Designing a minibinder against a DUF3800 domain-containing protein

How do you cover a greasy surface that has charges scattered around it? This site on a DUF3800 domain-containing protein offers aromatic rings and leucines, mostly on helices and strands, alongside arginine, lysine and acidic side chains. A binder has to fit against the nonpolar parts while leaving the charges with either a partner or access to water.

The target sequence is: MLYIWLDESDKEGTYYSNFYGGILIKSVNVDKVLHMSQTKISEVGLDNEEIKWQKVNKFTFEKYKILIDFIFDLLENDLAKIRIFFRNNQFVPQGLTKEQKRKEYPLLYYQFIKHGFGLQYSNPNAEETNIKLLLDDMPLKGDDAKEFKRYLFGLNFDDSFKKAHLHIKMEDICEVDSKKHLPLQFMDLILGAMCFRLNDKHKIKDAITGKRGTRTKLKEDLYKYINNRIRKLHPGFNIGVNTRTKELSDRWELPYSHWSFKPSNYKRDISKAKK

We start from this 67-residue minibinder: MTISEIKYLRYGMGMTPKETIRFVLTMAIFQLKDELLELNESDNPDEERMAEIREQIAIAYEMIRQL

Structure prediction before any mutation:
């Protein structure tokens, strides 16, 4: 079984939108990784504190650096995989109706879940493999949430999933509380850092002082710490572009990657590009 | 999708005829968008096939809107 914790952030950003993140752990490693994670949380004194990017401050900063090292040590030892998805706002989709644009969230999130980890390459031995999806509290409600889960269940009818012997039970598409799931809290740090840097939130100044606040400076320093660990895994890594692969199987094999989504039919809007 | 898979949606999952049609059309759109993404990443994309796929997607969306 594959366990995938999934989170979303910033539906709308200045330069990038529709941020999705995922952490994948193979079931043989889940108990070990969760135990190691709880041990690390206790060591840094965060047992009763939810870990969130929004909570980066002078009291959490050094503790969060230790957690970042732990997260990237998991990736280096092939105990977890991380994927980040975002849409580049300068590539404005063409040929979409108003209704199609409103349905963009479930479609993009579906595409991230289907393709982000390269799941079709995860099962070379063709053994029957179940997938468990643990979704953070979605902004979707009622019938929209039910419909989105049906689309994820629809992966069972996809030829690439059938050929790879992958199966998703409806009961294994779970909405979960991030307060109860450390992988989601770890994902929130990484995803929050990417949103922060890619949308230039590090440049925001206090309206009264005309200077950057202490918390903004600490978030920038934490981002730099994360980026250094990413570049240790992948020298020359560029956070704003698709992670290059040499082979299709690298979509599965890589410990960490980004998907900078560009629609196939677009008009470029330079006003939405970073300068 | 097969007839057996459609029967499972209807009777196994208890989906209405309208819900089932919407689901099937939506899965077709996702498959077409996957093909379009793959073609767009090739060095010499088949522009005629890509245009055909965009038209097929538009038709499927229009059918969904009429539900």

The structures and outcomes are computed, not measured, so any effect on binding is at best a plausible estimate.

The binder has three helices. Helix 1 lies against the target's F153 and F157, helix 2 runs from the target's R150 and Y151 past L107 toward R251, and helix 3 reaches the target's Q100 and N265. In each round, a script edits the incumbent, meaning the best design so far, and we compare the two. Edits always refer to binder positions.

1. We begin with K33F and E41D, which give a better predicted binder. On helix 2, the binder's K33 only grazes the target's L107 and Q111, whereas F33 rests against both and also reaches L108 and F261. The shorter D41 gives up a salt bridge to the target's R251. A ring filling a largely nonpolar patch is the likely benefit, although the edits are not tested separately. Both enter the incumbent.

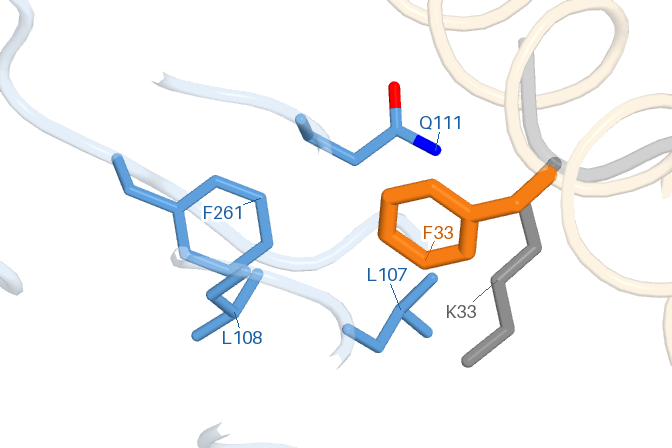
K33F beside the target's L107, L108, Q111 and F261, with the old side chain gray, the new one orange and target residues blue. Here and below, any dashes link polar atoms that lie close in one sampled model; the description keeps to bonds found in a majority of the models.

2. E5A with Y8W, both on helix 1, is predicted to be strongly deleterious. Alanine still touches the target's F157 but cannot keep glutamate's salt bridge to K162. Tryptophan sits against the target's F153, as tyrosine does, while the binder's L9 loses contact with F157. The missing charge or the bulkier ring could be unsettling this helix. We keep the incumbent.

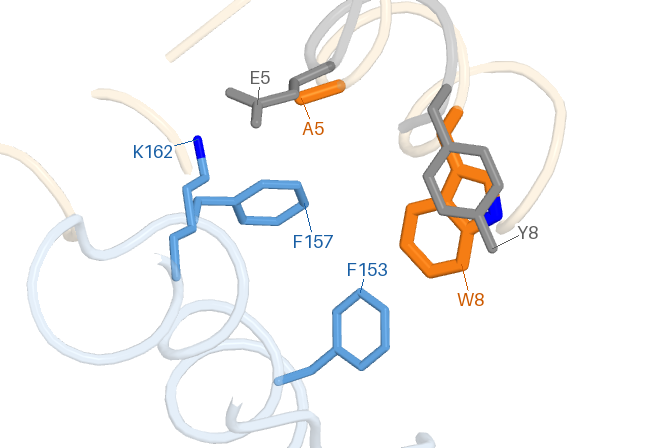
E5A and Y8W with the target's F153, F157 and K162.

3. E5D and E19R make a poorer predicted binder. D5 preserves both the contact with the target's F157 and the bridge to K162. On helix 2, however, R19 replaces a salt bridge to the target's R150 with two positive charges side by side. The binder's M15 also loses R150, though its L37 gains the target's F261. Repulsion is the natural suspect, and neither edit is kept.

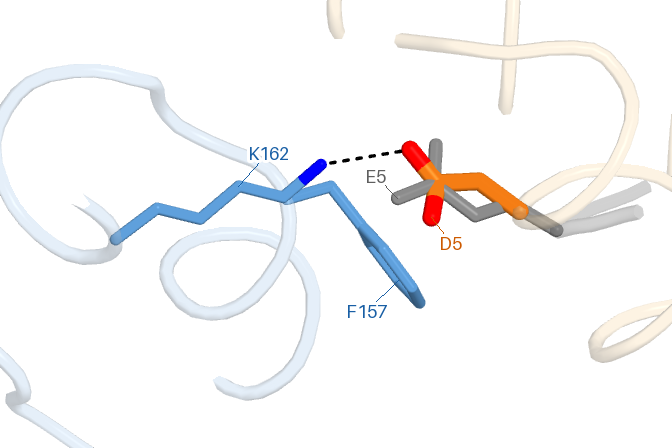
E5D with the target's F157 and K162.

4. The pair L9W and I64S yields a much poorer predicted binder. In the incumbent, L9 on helix 1 lies against the target's F157, and I64 on helix 3 just brushes the target's K103. The edited binder cannot be placed reliably, so we have no new contacts to read. Tryptophan may crowd the interface, or serine may weaken the binder's own packing. We discard both.

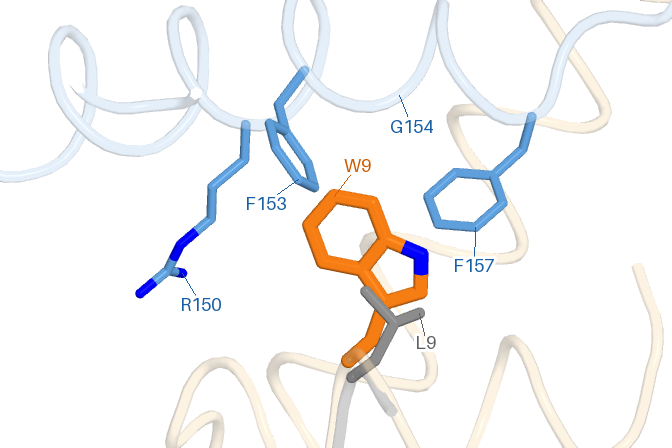
L9W with the target's R150, F153, G154 and F157.

5. E19D, on its own, is predicted to be neutral. The shorter acid hardly reaches the target's R150, so the salt bridge goes, while the backbone of the binder's F30 gains a hydrogen bond to the target's Q111. That bridge appears dispensable, which fits the idea that round 3 suffers from adding a positive charge. The incumbent keeps E19.

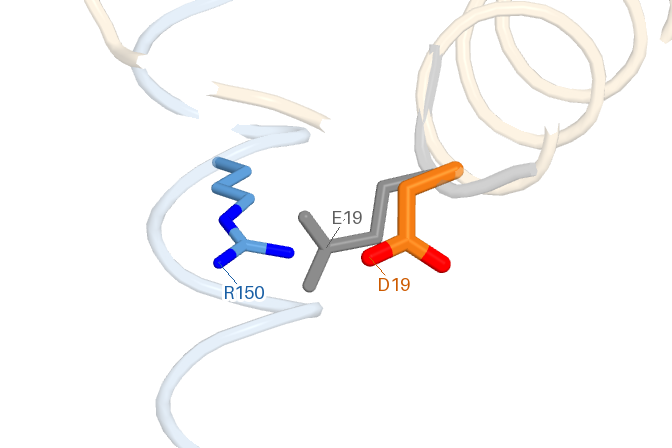
E19D with the target's R150.

6. F30Y, in the middle of helix 2, is predicted to be beneficial. The old and new rings contact the same target residues: L107, Y110 and Y151. Since this is a single edit, the gain belongs to tyrosine, but the contacts do not explain it. Perhaps a hydroxyl suits the partly polar edge of this aromatic patch. Y30 joins the incumbent.

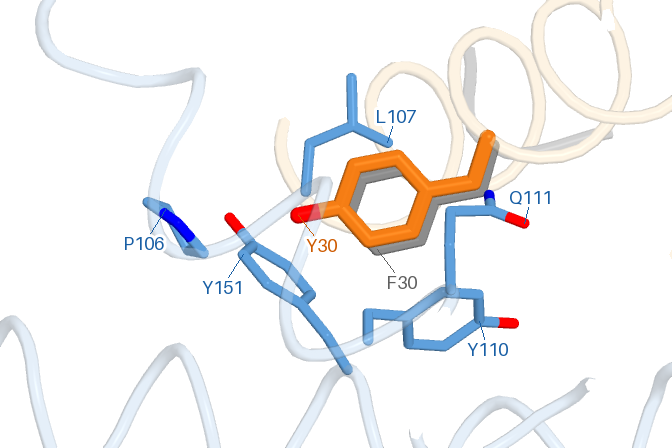
F30Y among the target's P106, L107, Y110, Q111 and Y151.

7. With L9E and R54K, we get a far poorer predicted binder. L9 normally covers the target's F157, while R54 on helix 3 hydrogen-bonds to the target's S264 and leans on N265. No dependable binding arrangement emerges for the variant. Burying an acid against a phenyl ring is generally costly, and, taken with round 4, this suggests that position 9 is demanding. Each substitution there comes with a second edit, however. The incumbent stands.

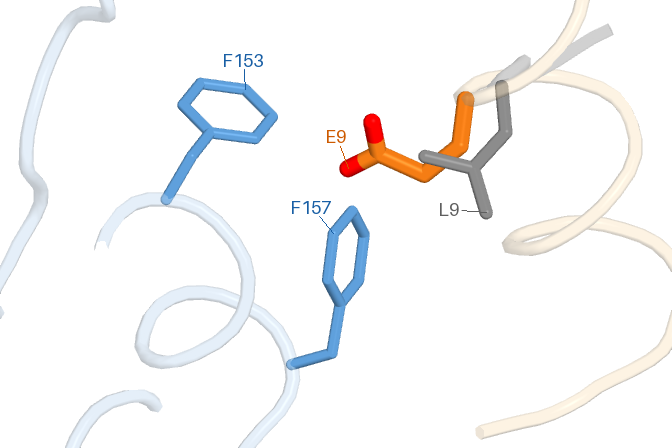
L9E with the target's F153 and F157.

8. Together, M1F and M13Q are predicted to be neutral. At the binder's N-terminus, phenylalanine takes over methionine's contact with the target's F157. On helix 1, glutamine likewise keeps the contact with the target's F153, plausibly through the carbon portion of its side chain. These positions seem to allow some chemical variety, but neither edit is adopted.

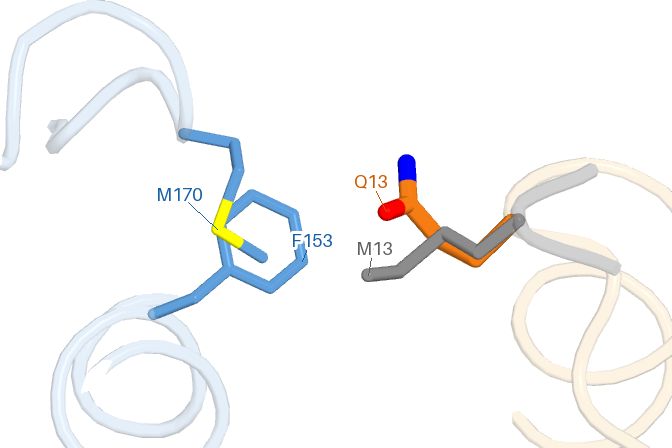
M13Q with the target's F153 and M170.

9. D41E and A60L produce a better predicted binder. The restored E41 comes only lightly into contact with the target's R251 and W259, which D41 does not steadily reach. Position 60, on helix 3, has no lasting target contact as either residue. Elsewhere, the binder's N40 gains a hydrogen bond to the backbone of the target's K262, and its F33 settles against L108. Longer reach or better packing within the binder could be responsible. We carry both edits forward.

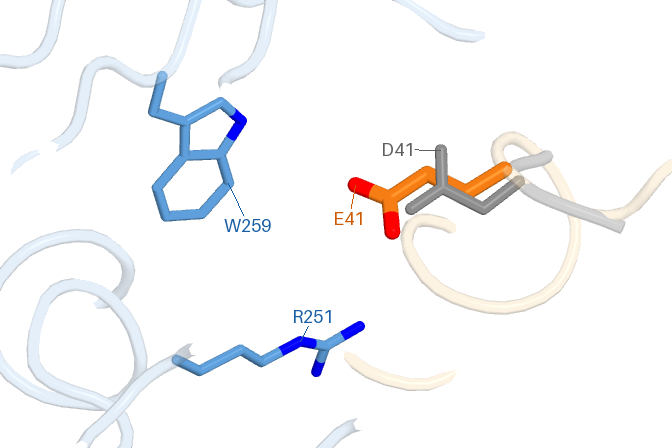
D41E with the target's R251 and W259.

10. Q31E plus R65E is predicted to be neutral. Position 31, on helix 2, makes no steady target contact before or after. On helix 3, R65 is also clear of the target, but E65 lies against the target's E99. That meeting of like charges carries no evident net cost, perhaps because water screens it at the periphery. The incumbent is unchanged.

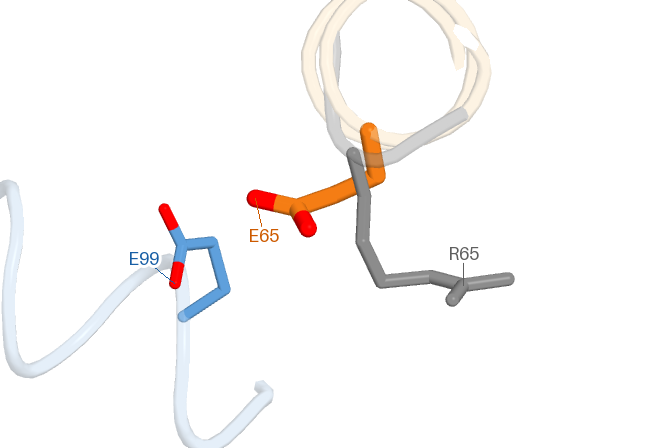
R65E with the target's E99.

11. The combination of R22N and E41F is predicted to be deleterious. On helix 2, R22 forms a salt bridge with the target's E147, which N22 trades for hydrogen bonds to E147 and Y151. F41 lies against the target's W259, but the binder's F33 loses L108 and Q111, and its Y30 loses the backbone hydrogen bond to Q111. The new contacts apparently fail to repay those losses, and we drop the pair.

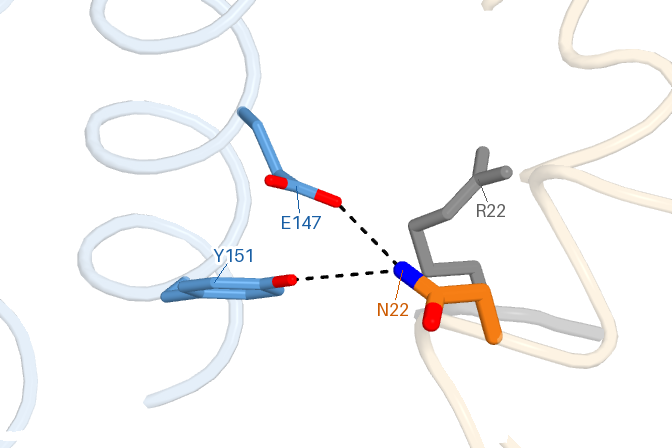
R22N with the target's E147 and Y151.

12. L36V alone gives a poorer predicted binder. Leucine reaches from helix 2 to the target's loop at S264, and valine scarcely does. The binder's R54 also loses its hydrogen bond to that serine, although its E41 regains a bridge to the target's R251. Valine is shorter and less comfortable in a helix, and either property could matter. L36 stays.

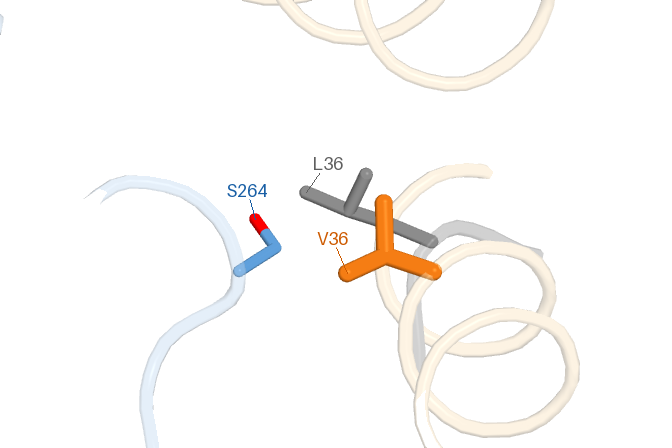
L36V with the target's S264.

13. E5Y and M27V are predicted to be severely deleterious. In the incumbent, E5 touches the target's F157 and pairs with K162, while M27 on helix 2 covers the target's Y151 and G154. The variant's position on the target is too uncertain to interpret. Tyrosine removes the charge, as alanine does in round 2, and valine may be too short to lie across the glycine. Neither is retained.

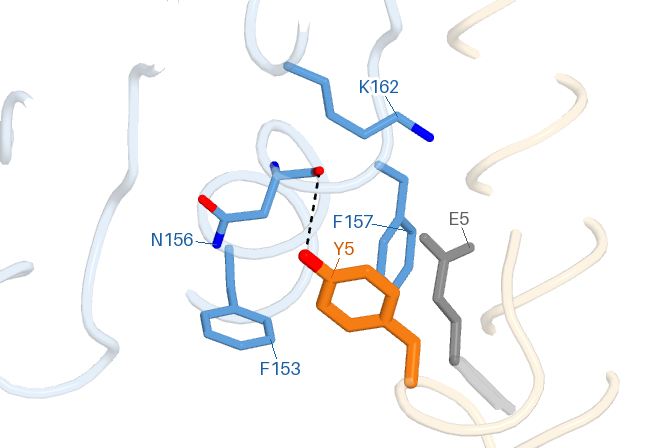
E5Y with the target's F153, N156, F157 and K162.

14. For F23Y with Q31F, the predicted effect is neutral. On helix 2, F23 contacts the target's R150, Y151, G154 and F157. Y23 stays in that patch and hydrogen-bonds to the backbone of R150 and G154, while F31 newly reaches the target's F157 and D158. However, the binder's M15 loses R150 and its R22 loses the bridge to E147. Gains and losses may cancel, and we keep the incumbent.

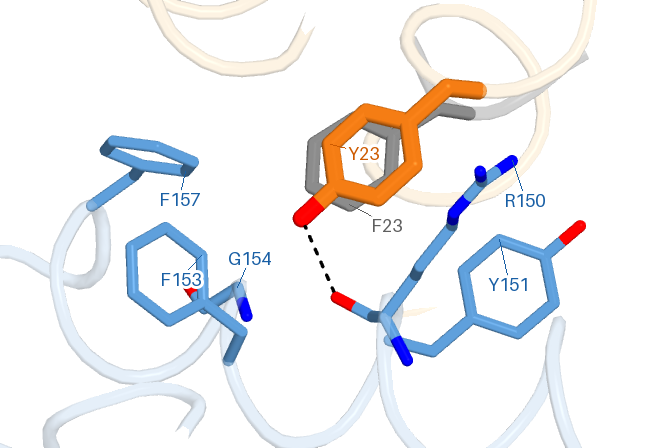
F23Y among the target's R150, Y151, F153, G154 and F157.

15. Q31E paired with D34G is predicted to be beneficial. Position 31 remains clear of the target. D34, on helix 2, has a salt bridge to the target's K114 and a hydrogen bond to H115, but also sits near the acidic D158. Glycine gives all that up and only skims the target's Q111 and H115, while the binder's E41 gains a hydrogen bond to W259. Because Q31E appears in a neutral pair in round 10, I suspect relief of repulsion or crowding at position 34, though that edit is not isolated. Both go into the incumbent.

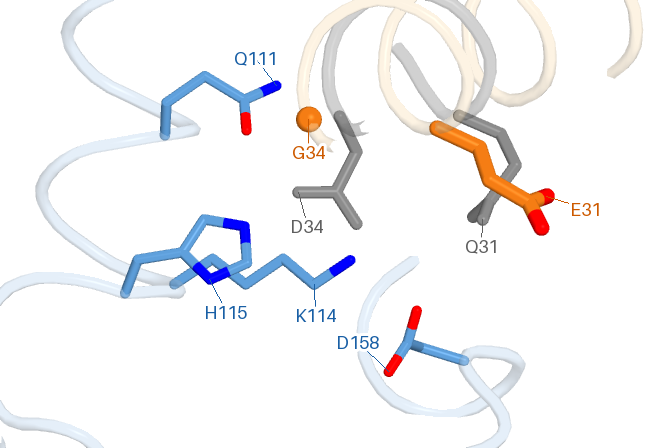
D34G and Q31E with the target's Q111, K114, H115 and D158.

16. F33L and R54H leave us with a much poorer predicted binder. Of the target residues that F33 covers, leucine keeps L107 and loses L108, Q111 and F261. H54 still hydrogen-bonds to the target's S264 but no longer rests on N265. The binder's R22 also loses its bridge to the target's E147, and its Y61 leaves K103. Underfilling the patch at position 33 would fit round 1, although histidine may share the blame. Both edits are rejected.

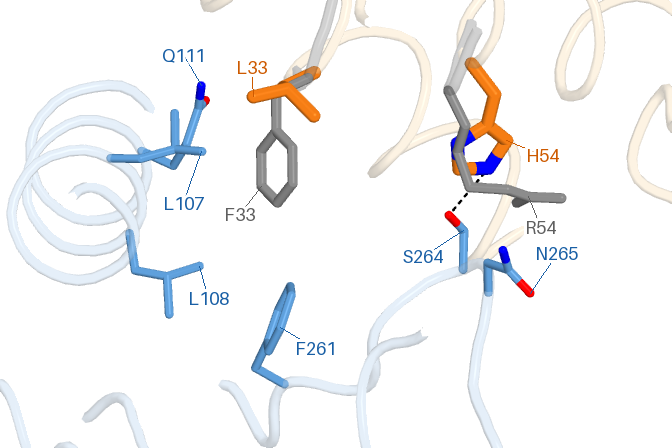
F33L and R54H with the target's L107, L108, Q111, F261, S264 and N265.

The best design overall is the incumbent from round 15, a far better predicted binder than the start, with a confidently modelled interface. It carries F30Y, Q31E, K33F, D34G and A60L, with position 41 back at glutamate.

Its sequence is: MTISEIKYLRYGMGMTPKETIRFVLTMAIYELFGELLELNESDNPDEERMAEIREQIAILYEMIRQL

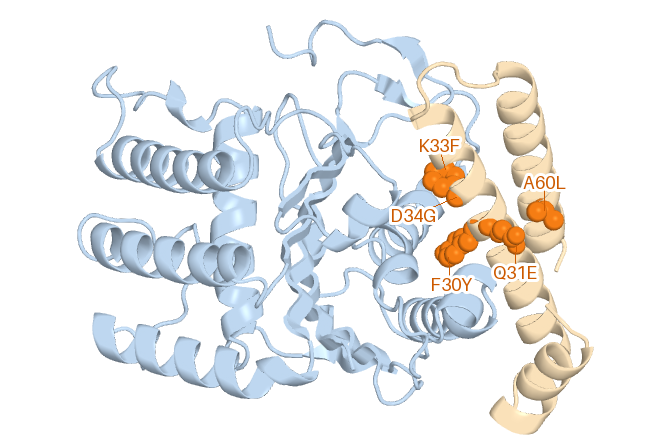
The whole final complex, with the target pale blue, the binder pale orange and side chains that differ from the start as orange spheres.

So what does this target want? The predictions favor a ridge of aromatic and nonpolar side chains along binder helix 2. F23 and M27 cover the target's Y151 and G154, Y30 meets L107, Y110 and Y151, and F33 fills the patch around L108 and F261. Leucine at binder position 36 reaches the target's S264, with help from R54. On helix 1, the favored design keeps Y8 against the target's F153 and L9 against F157. The preferences for Y30 and L36 rest on single edits, while the others are less certain.

Around that ridge, the predictions favor an acid at binder position 5 for the target's K162, arginine at 22 for E147, glutamate at 41 near W259 and, tentatively, glycine at 34. They argue against a positive charge facing the target's R150, bulk or charge at binder position 9, and smaller side chains at 27, 33 or 36. Extra hydrogen bonds or rings bring no predicted gain here when they come at the expense of existing contacts.